# Changing a minibinder's interface with a metal-dependent hydrolase

The target was a metal-dependent hydrolase from Pseudomonadota. Its site was mostly helical, running from a hydrophobic stretch through a cluster of charged side chains to a short strand.

Target sequence: MESPDDISILPDVLMPLLEQFYRDSAQDRLFARIRHWQRRTGLQATSARVRSFQSRWVSCDANNTLEFHPRVMELSASVQDYVIVRELCHTVEKNHTKAFWGLVASHMPHWQRYHQVLERAVFGDLV

Starting minibinder, 87 residues: SFFPGFPDDGSLNPPPPKVQRERKKYYQKQLKQTRKDLKSVRKRLKQKEKLSPKEYRALKFLLKVLEKIERDLKEILEDKDEEEAAQ

The predicted pose of the binder on its target:
Amino acid sequence: MESPDDISILPDVLMPLLEQFYRDSAQDRLFARIRHWQRRTGLQATSARVRSFQSRWVSCDANNTLEFHPRVMELSASVQDYVIVRELCHTVEKNHTKAFWGLVASHMPHWQRYHQVLERAVFGDLV
Amino acid sequence: SFFPGFPDDGSLNPPPPKVQRERKKYYQKQLKQTRKDLKSVRKRLKQKEKLSPKEYRALKFLLKVLEKIERDLKEILEDKDEEEAAQ
Repeated sequence: MESPDDISILPDVLMPLLEQFYRDSAQDRLFARIRHWQRRTGLQATSARVRSFQSRWVSCDANNTLEFHPRVMELSASVQDYVIVRELCHTVEKNHTKAFWGLVASHMPHWQRYHQVLERAVFGDLV
Repeated sequence: SFFPGFPDDGSLNPPPPKVQRERKKYYQKQLKQTRKDLKSVRKRLKQKEKLSPKEYRALKFLLKVLEKIERDLKEILEDKDEEEAAQ
């Protein structure tokens, strides 16, 4: 076991710990924010969980379970809000149609700037 | 994932008050430890001439991670203080 004093290995040790911190705190951070947006939008998810995806930030399944990559919590508050509103809209509009984006815009009129941030985000560079 | 009193059922409902108090205590302890670690890392960075370039970069990365954790813990605890005041 490498010691905490071996600084050269710290990035490889710290990223899993940070992700575990995000998982442990999700109920007090991410889920609280989801509850806020459910009240504000009137849209309801069945449940939520944190999941390490290989190539995406989020998903909404057929049962309206919202799944978030733990590193979503590294995004700014505004971008997290956008991610949440977008995924809540998927509970009623499953495809990225005009109706879906209209629903997003109805709850978050300036959504495009946050969408661009999310599209540009690279997992390894956010911290 | 294991966390004292933390349900892993995907529920969006707020946890019971007893669980909320236990989680607050956990976060308070984590914040205290994080601040202690920040102080240690900042002290070592002030002595950068004693660090290899690889050690310096690793400490800078650790600093960024700890500062993020400190900010998150402060926000969590502020939210919990507000929730208690509203009860």

The binder began with a loop that reached the target's strand. Its helix 1 passed over target D28, and its helix 2 lay along target residues from I7 to R29. Nothing here was measured: the structures were predicted, and every binding outcome was inferred from them. Each variant was built on, and compared with, the best design so far, called the incumbent. All changes were made in the binder.

## The hydrophobic stretch and the surface around target D28

The model suggested that F61L raised affinity for the target. Binder F61 had rested against target P11, L14 and M15. Leucine kept the first two and traded M15 for target L126, while binder K68 gained contact with target Y22. A smaller, nonaromatic side chain may have settled more easily here in this design. The variant became the incumbent.

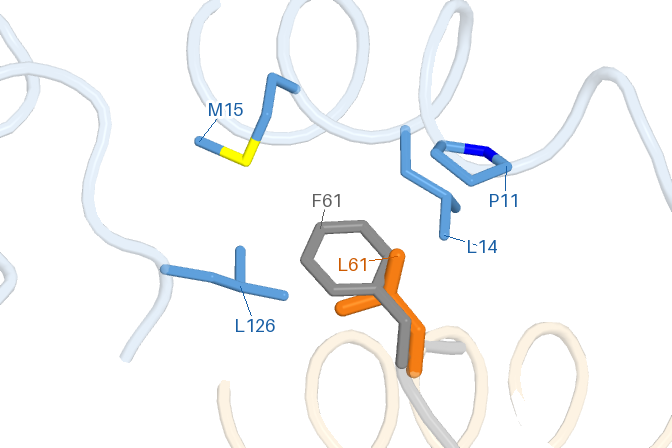
F61L beside target P11, L14, M15 and L126, with the old side chain gray, the new one orange and target residues blue. In every panel, a dashed line is a polar contact in that particular model; the text counts only contacts that most of the models share.

G10I, R23K and K54L together appeared to impair predicted binding severely. Binder I10 kept the backbone hydrogen bond to target A48 and added contact with target Q27 and F31. Binder K23 retained the salt bridge to target D28 but lost arginine's contacts with target Q27 and the D24 backbone. Position 54 had no lasting contact either way. The binder shifted on the target, possibly to accommodate the bulkier loop.

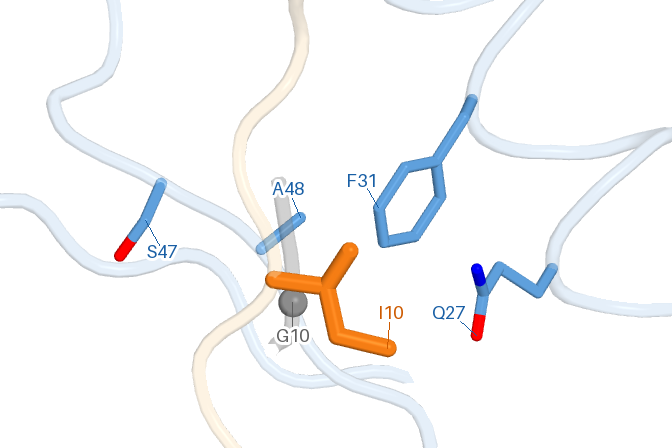
G10I with target Q27, F31, S47 and A48.

Predicted affinity for the F6Y, P14D and K80H variant went down. Binder Y6 only grazed target Q27, where phenylalanine had packed. Binder D14 formed a salt bridge with target R35, but binder L12 lost its backbone hydrogen bond to that arginine. Binder H80 replaced a salt bridge to target D28 with hydrogen bonds to target D28 and R29. The new polar contacts apparently did not repay those lost.

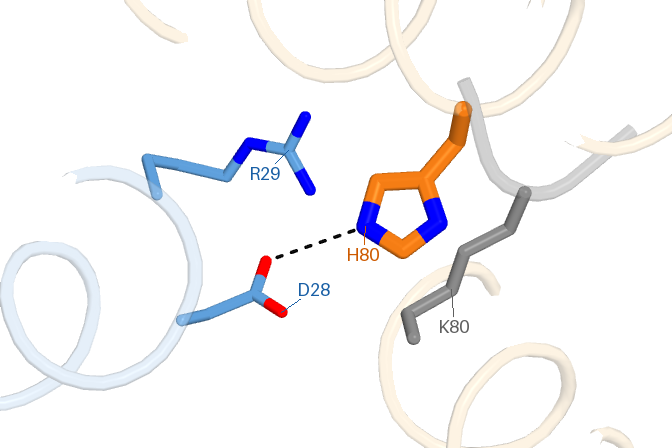
K80H with target D28 and R29.

The model suggested that Y27S left affinity far lower than before. Binder Y27, in helix 1, had lain against target S25 and D28 and hydrogen-bonded to D28. With serine, the binder could no longer be placed reliably. Serine has a hydroxyl but lacks the ring's reach and packing surface, which this lone change suggested were important.

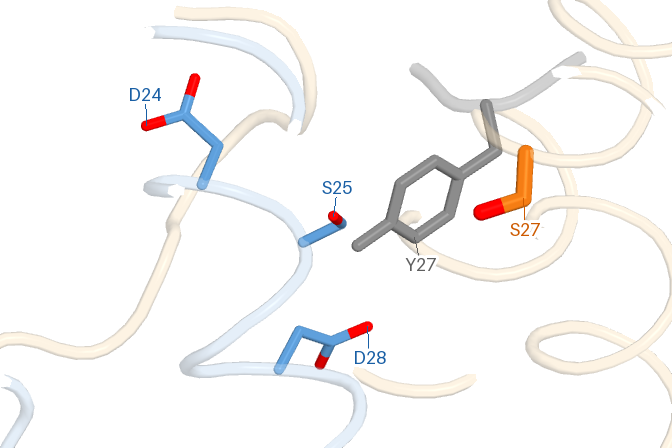
Y27S with target D24, S25 and D28.

P14K, V65E and K80L appeared to weaken modelled binding greatly. Binder V65 had touched target L18, whereas glutamate lay against target M15 in a shifted complex. Binder K14 gave up most of proline's contact with target R35, and binder L80 lost the salt bridge to target D28. A charge facing the hydrophobic stretch was a plausible cost, though inseparable from the other changes.

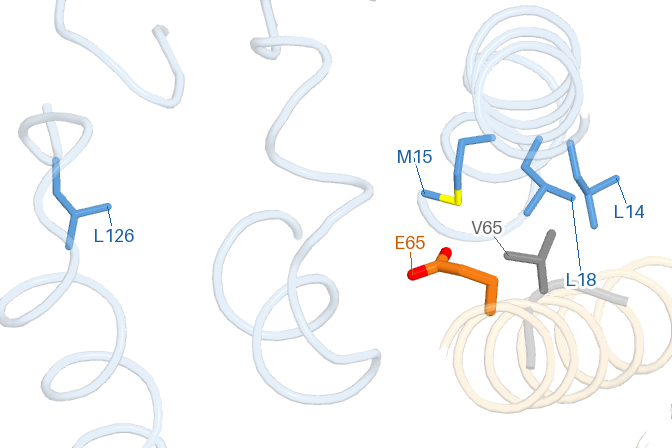
V65E with target L14, M15, L18 and L126.

## The binder's N-terminal loop

Predicted affinity fell for the F2L, F3L and D9N variant. Both phenylalanines had leaned on target D24. Binder L3 still did, but L2 hardly reached it, and position 9 had no stable partner before or after. Farther away, binder V65 lost contact with target L18. The rings may have seated the loop better than leucines could.

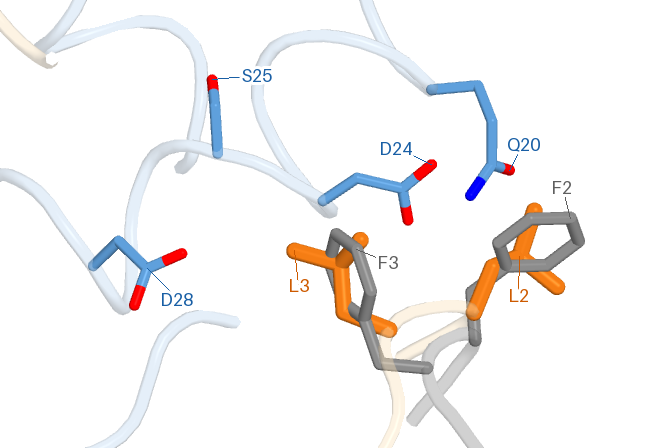
F2L and F3L with target Q20, D24, S25 and D28.

The model suggested that F6K, K18E and K54E lowered affinity. Binder K6 lost the contact phenylalanine had made with target Q27. Position 18 stayed off the interface, and binder E54, at a previously unengaged position, just brushed target I7. Binder R23 also let go of target D24 and Q27, so loosening around Q27 may have contributed. The incumbent still carried only F61L.

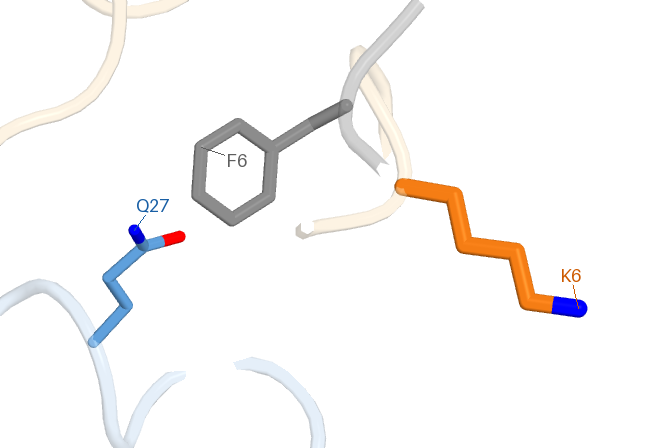
F6K with target Q27.

## The patches around target F21 and F31

P14N, A58S and D72F appeared to damage predicted binding badly. Binder N14 added a hydrogen bond to target R35, and binder S58 exchanged contact with target L10 for I7. Binder F72 gave up aspartate's salt bridge with target R29 and spread across target F21, Y22, S25, R29 and M73. Nearby binder V65 and K68 lost contacts, so the large ring may have displaced its neighbours.

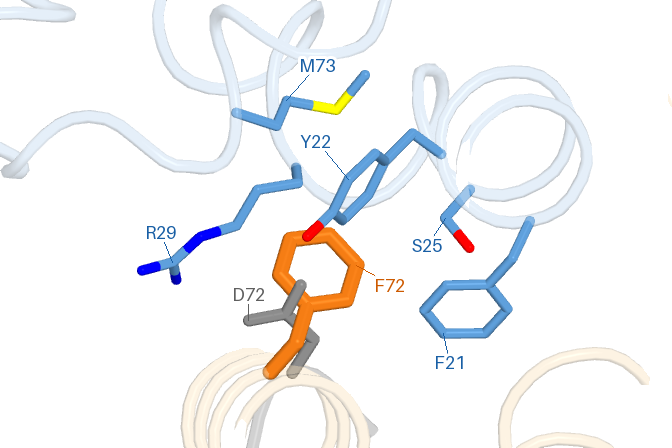
D72F with target F21, Y22, S25, R29 and M73.

Predicted affinity for the F6K, P16S and D72V variant went up. Binder V72 sat against target F21 and M73, while binder D79 took over the salt bridge to target R29 and binder K68 formed one with target E74. Binder K6 kept contact with target Q27 this time, and position 16 remained unengaged. A compact hydrophobic residue plausibly suited the F21 patch better than aspartate or phenylalanine, although D72V was not isolated. All three changes entered the incumbent.

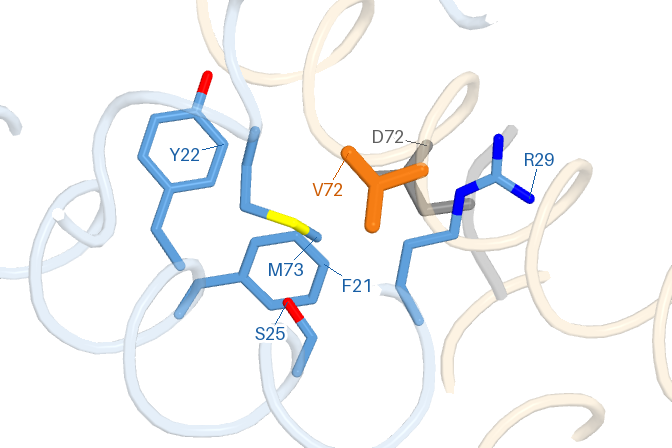
D72V with target F21, Y22, S25, R29 and M73.

The model suggested that L12V, L62M and K68L reduced affinity. Binder L12 had nestled among target F31, I34, A45, S47 and A48; of these, the shorter valine reached only F31. Binder M62 kept the contact with target L14, and binder L68 still touched target E74 but could form no salt bridge. Either the emptier pocket or the missing charge pair could have explained the decline.

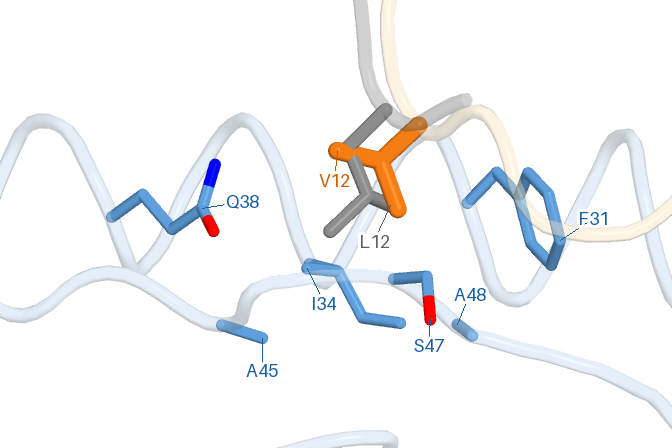
L12V with target F31, I34, Q38, A45, S47 and A48.

## The ends of helix 2 and the surface around target R29

K18E, K54E and K80F appeared to improve predicted binding. Position 18 again had no partner, binder E54 only skimmed target I7, and binder F80 lost lysine's salt bridge to target D28 without finding another lasting contact. Binder E83 gained contact with target A32. The contacts did not readily explain the gain, and both glutamate changes had earlier been part of a losing variant. All three changes were carried forward.

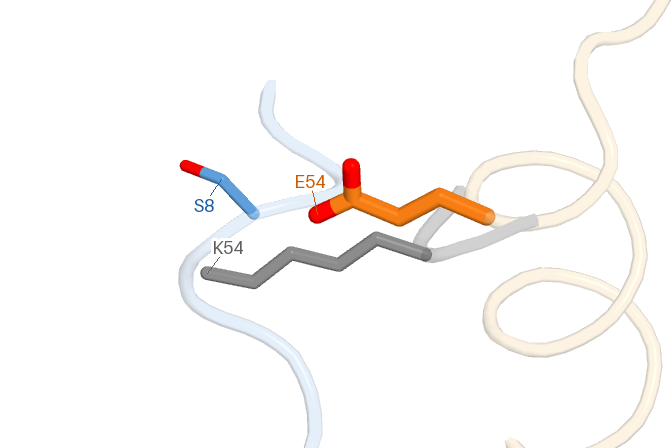
K54E with target S8.

Predicted affinity for the A58R, K64A and E75W variant stayed about the same. Binder W75 exchanged a salt bridge with target R29 for broader packing across target R29, S76, A77 and Q80. Binder R58 lost alanine's close fit against target I7 and L10, and binder A64 no longer reached target V127. Gains and losses may have cancelled, and the incumbent was retained.

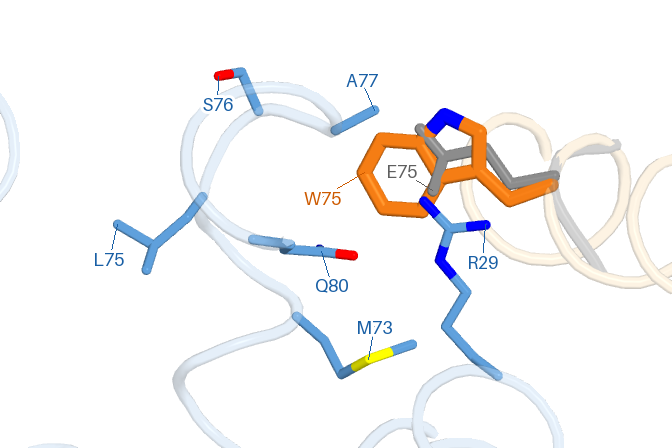
E75W with target R29, S76, A77 and Q80.

The model suggested that R44Q, A58Q and L61A left affinity roughly where it was. Binder Q44 lost a hydrogen bond to the target P4 backbone, and binder Q58 kept target L10 but not I7. Binder L61 had covered target P11, L14, M15 and V127, whereas alanine scarcely reached L14. The contacts did not explain why these losses were tolerated. None of the changes was kept.

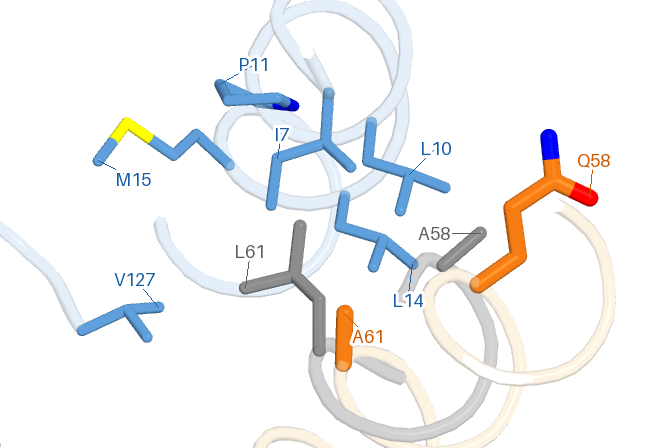
L61A and A58Q with target I7, L10, P11, L14, M15 and V127.

L12H, I69G and I76F appeared to impair modelled binding drastically, leaving no trustworthy placement of the binder. Binder L12 had filled the pocket by target F31 and I34, I69 had met target L18 and F21, and I76 had met target R29. Histidine brought polarity, glycine removed a side chain and tends to destabilize helices, and phenylalanine added bulk. Any of these could have contributed.

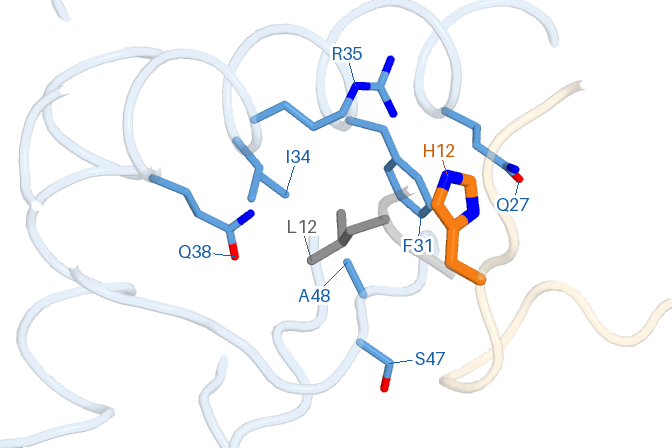
L12H, laid onto the earlier design's pose, with target F31, I34, R35, S47 and A48.

Predicted affinity dropped steeply for the P14W, D37V and D79M variant. Binder W14 kept contact with target R35 and added target A32, while binder V37 lost touch with target M1. Binder M79 lay against target D28, R29 and A32 but lacked aspartate's salt bridge to R29. Binder E75 lost its own bridge to that arginine too, and leaving it without these acidic partners was a plausible cause.

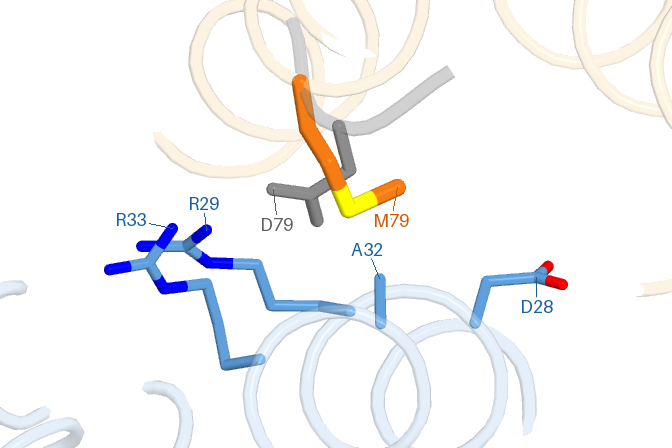
D79M with target D28, R29, A32 and R33.

The model suggested that L61F, K64V and E78Q left affinity essentially unchanged. The restored binder F61 touched target L14 and M15 but not P11 or V127. Binder V64 also lost target V127, and position 78 stayed clear of the target. Leucine's earlier advantage was not evident in this combination, so it may have depended on the surrounding residues. The incumbent stood.

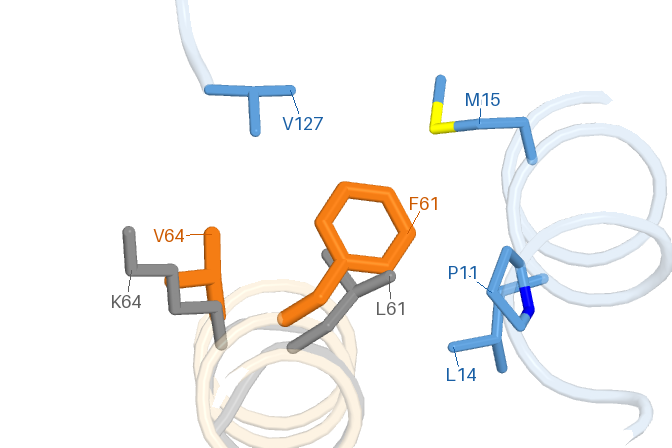
L61F and K64V with target P11, L14, M15 and V127.

I76Y alone appeared to weaken predicted binding sharply. Tyrosine kept isoleucine's contact with target R29 and extended to target D28. However, neighbouring binder E75 lost its packing and salt bridge with R29, and binder K68 came away from target L18. The ring probably crowded the arginine's surroundings and disturbed the seating of helix 2.

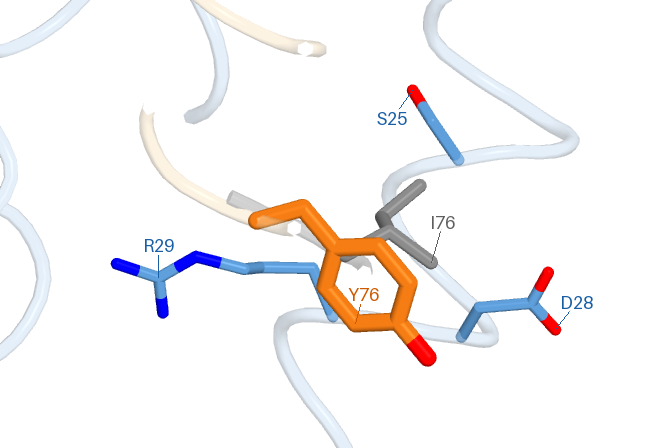
I76Y with target S25, D28 and R29.

## Helix 1 and the target's N-terminus

Predicted affinity for the P7N, Y26F and R44Q variant held about level. Binder N7 gained a backbone hydrogen bond with target Q27, position 26 remained outside the interface, and binder Q44 again lost the bond to target P4. Both variants containing R44Q were neutral, suggesting that this peripheral bond mattered little. The changes were not adopted.

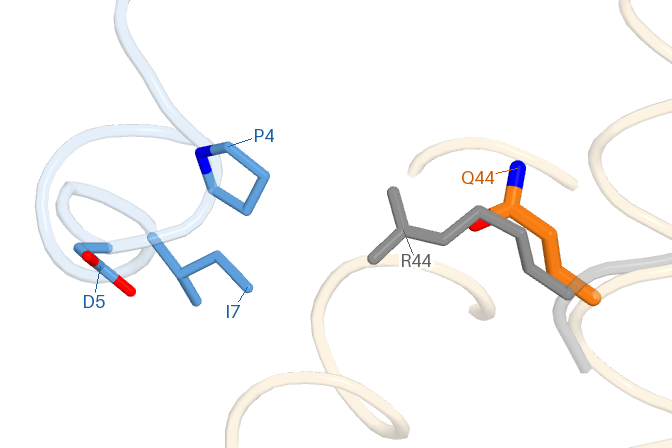
R44Q with target P4, D5 and I7.

## The whole interface

The best design carried F6K, P16S, K18E, K54E, F61L, D72V and K80F. Its predicted binding was far better than that of the starting design, and its interface was modelled with confidence.

Final sequence: SFFPGKPDDGSLNPPSPEVQRERKKYYQKQLKQTRKDLKSVRKRLKQKEKLSPEEYRALKLLLKVLEKIERVLKEILEDFDEEEAAQ

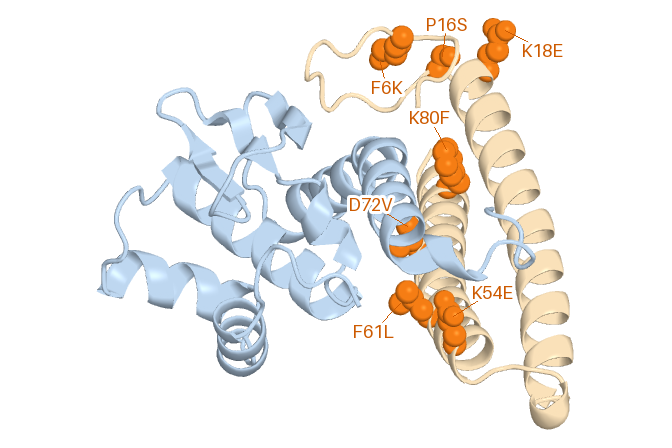
The final complex, with the target pale blue, the binder pale orange and side chains that differ from the start as orange spheres.

The clearest preferences came from single changes. The predictions favored tyrosine over serine at binder position 27, where it reached target D28, and isoleucine over tyrosine at position 76, beside target R29. Leucine was favored at position 61 initially, although later combinations tolerated alanine or phenylalanine.

Evidence from grouped changes was less certain. In the binder's loop, the predictions favored G10 against the target strand, L12 in the pocket by target F31 and I34, and P14 against target R35. Along helix 2, they favored aliphatic side chains at positions 65, 69 and 72, covering target L18, F21 and M73. Around that core they favored complementary charges, with binder R23 near target D28, binder K68 near target E74, and an acidic partner such as binder D79 for target R29. Binder positions 44, 58 and 64 seemed more permissive.

The predictions disfavored variants that shortened binder L12 or made it polar, put a charge at position 65, removed the side chain at 69, or placed aromatic rings at 72 or 76. Overall, they favored modestly sized hydrophobic side chains that fitted the target while leaving the neighbouring polar contacts intact.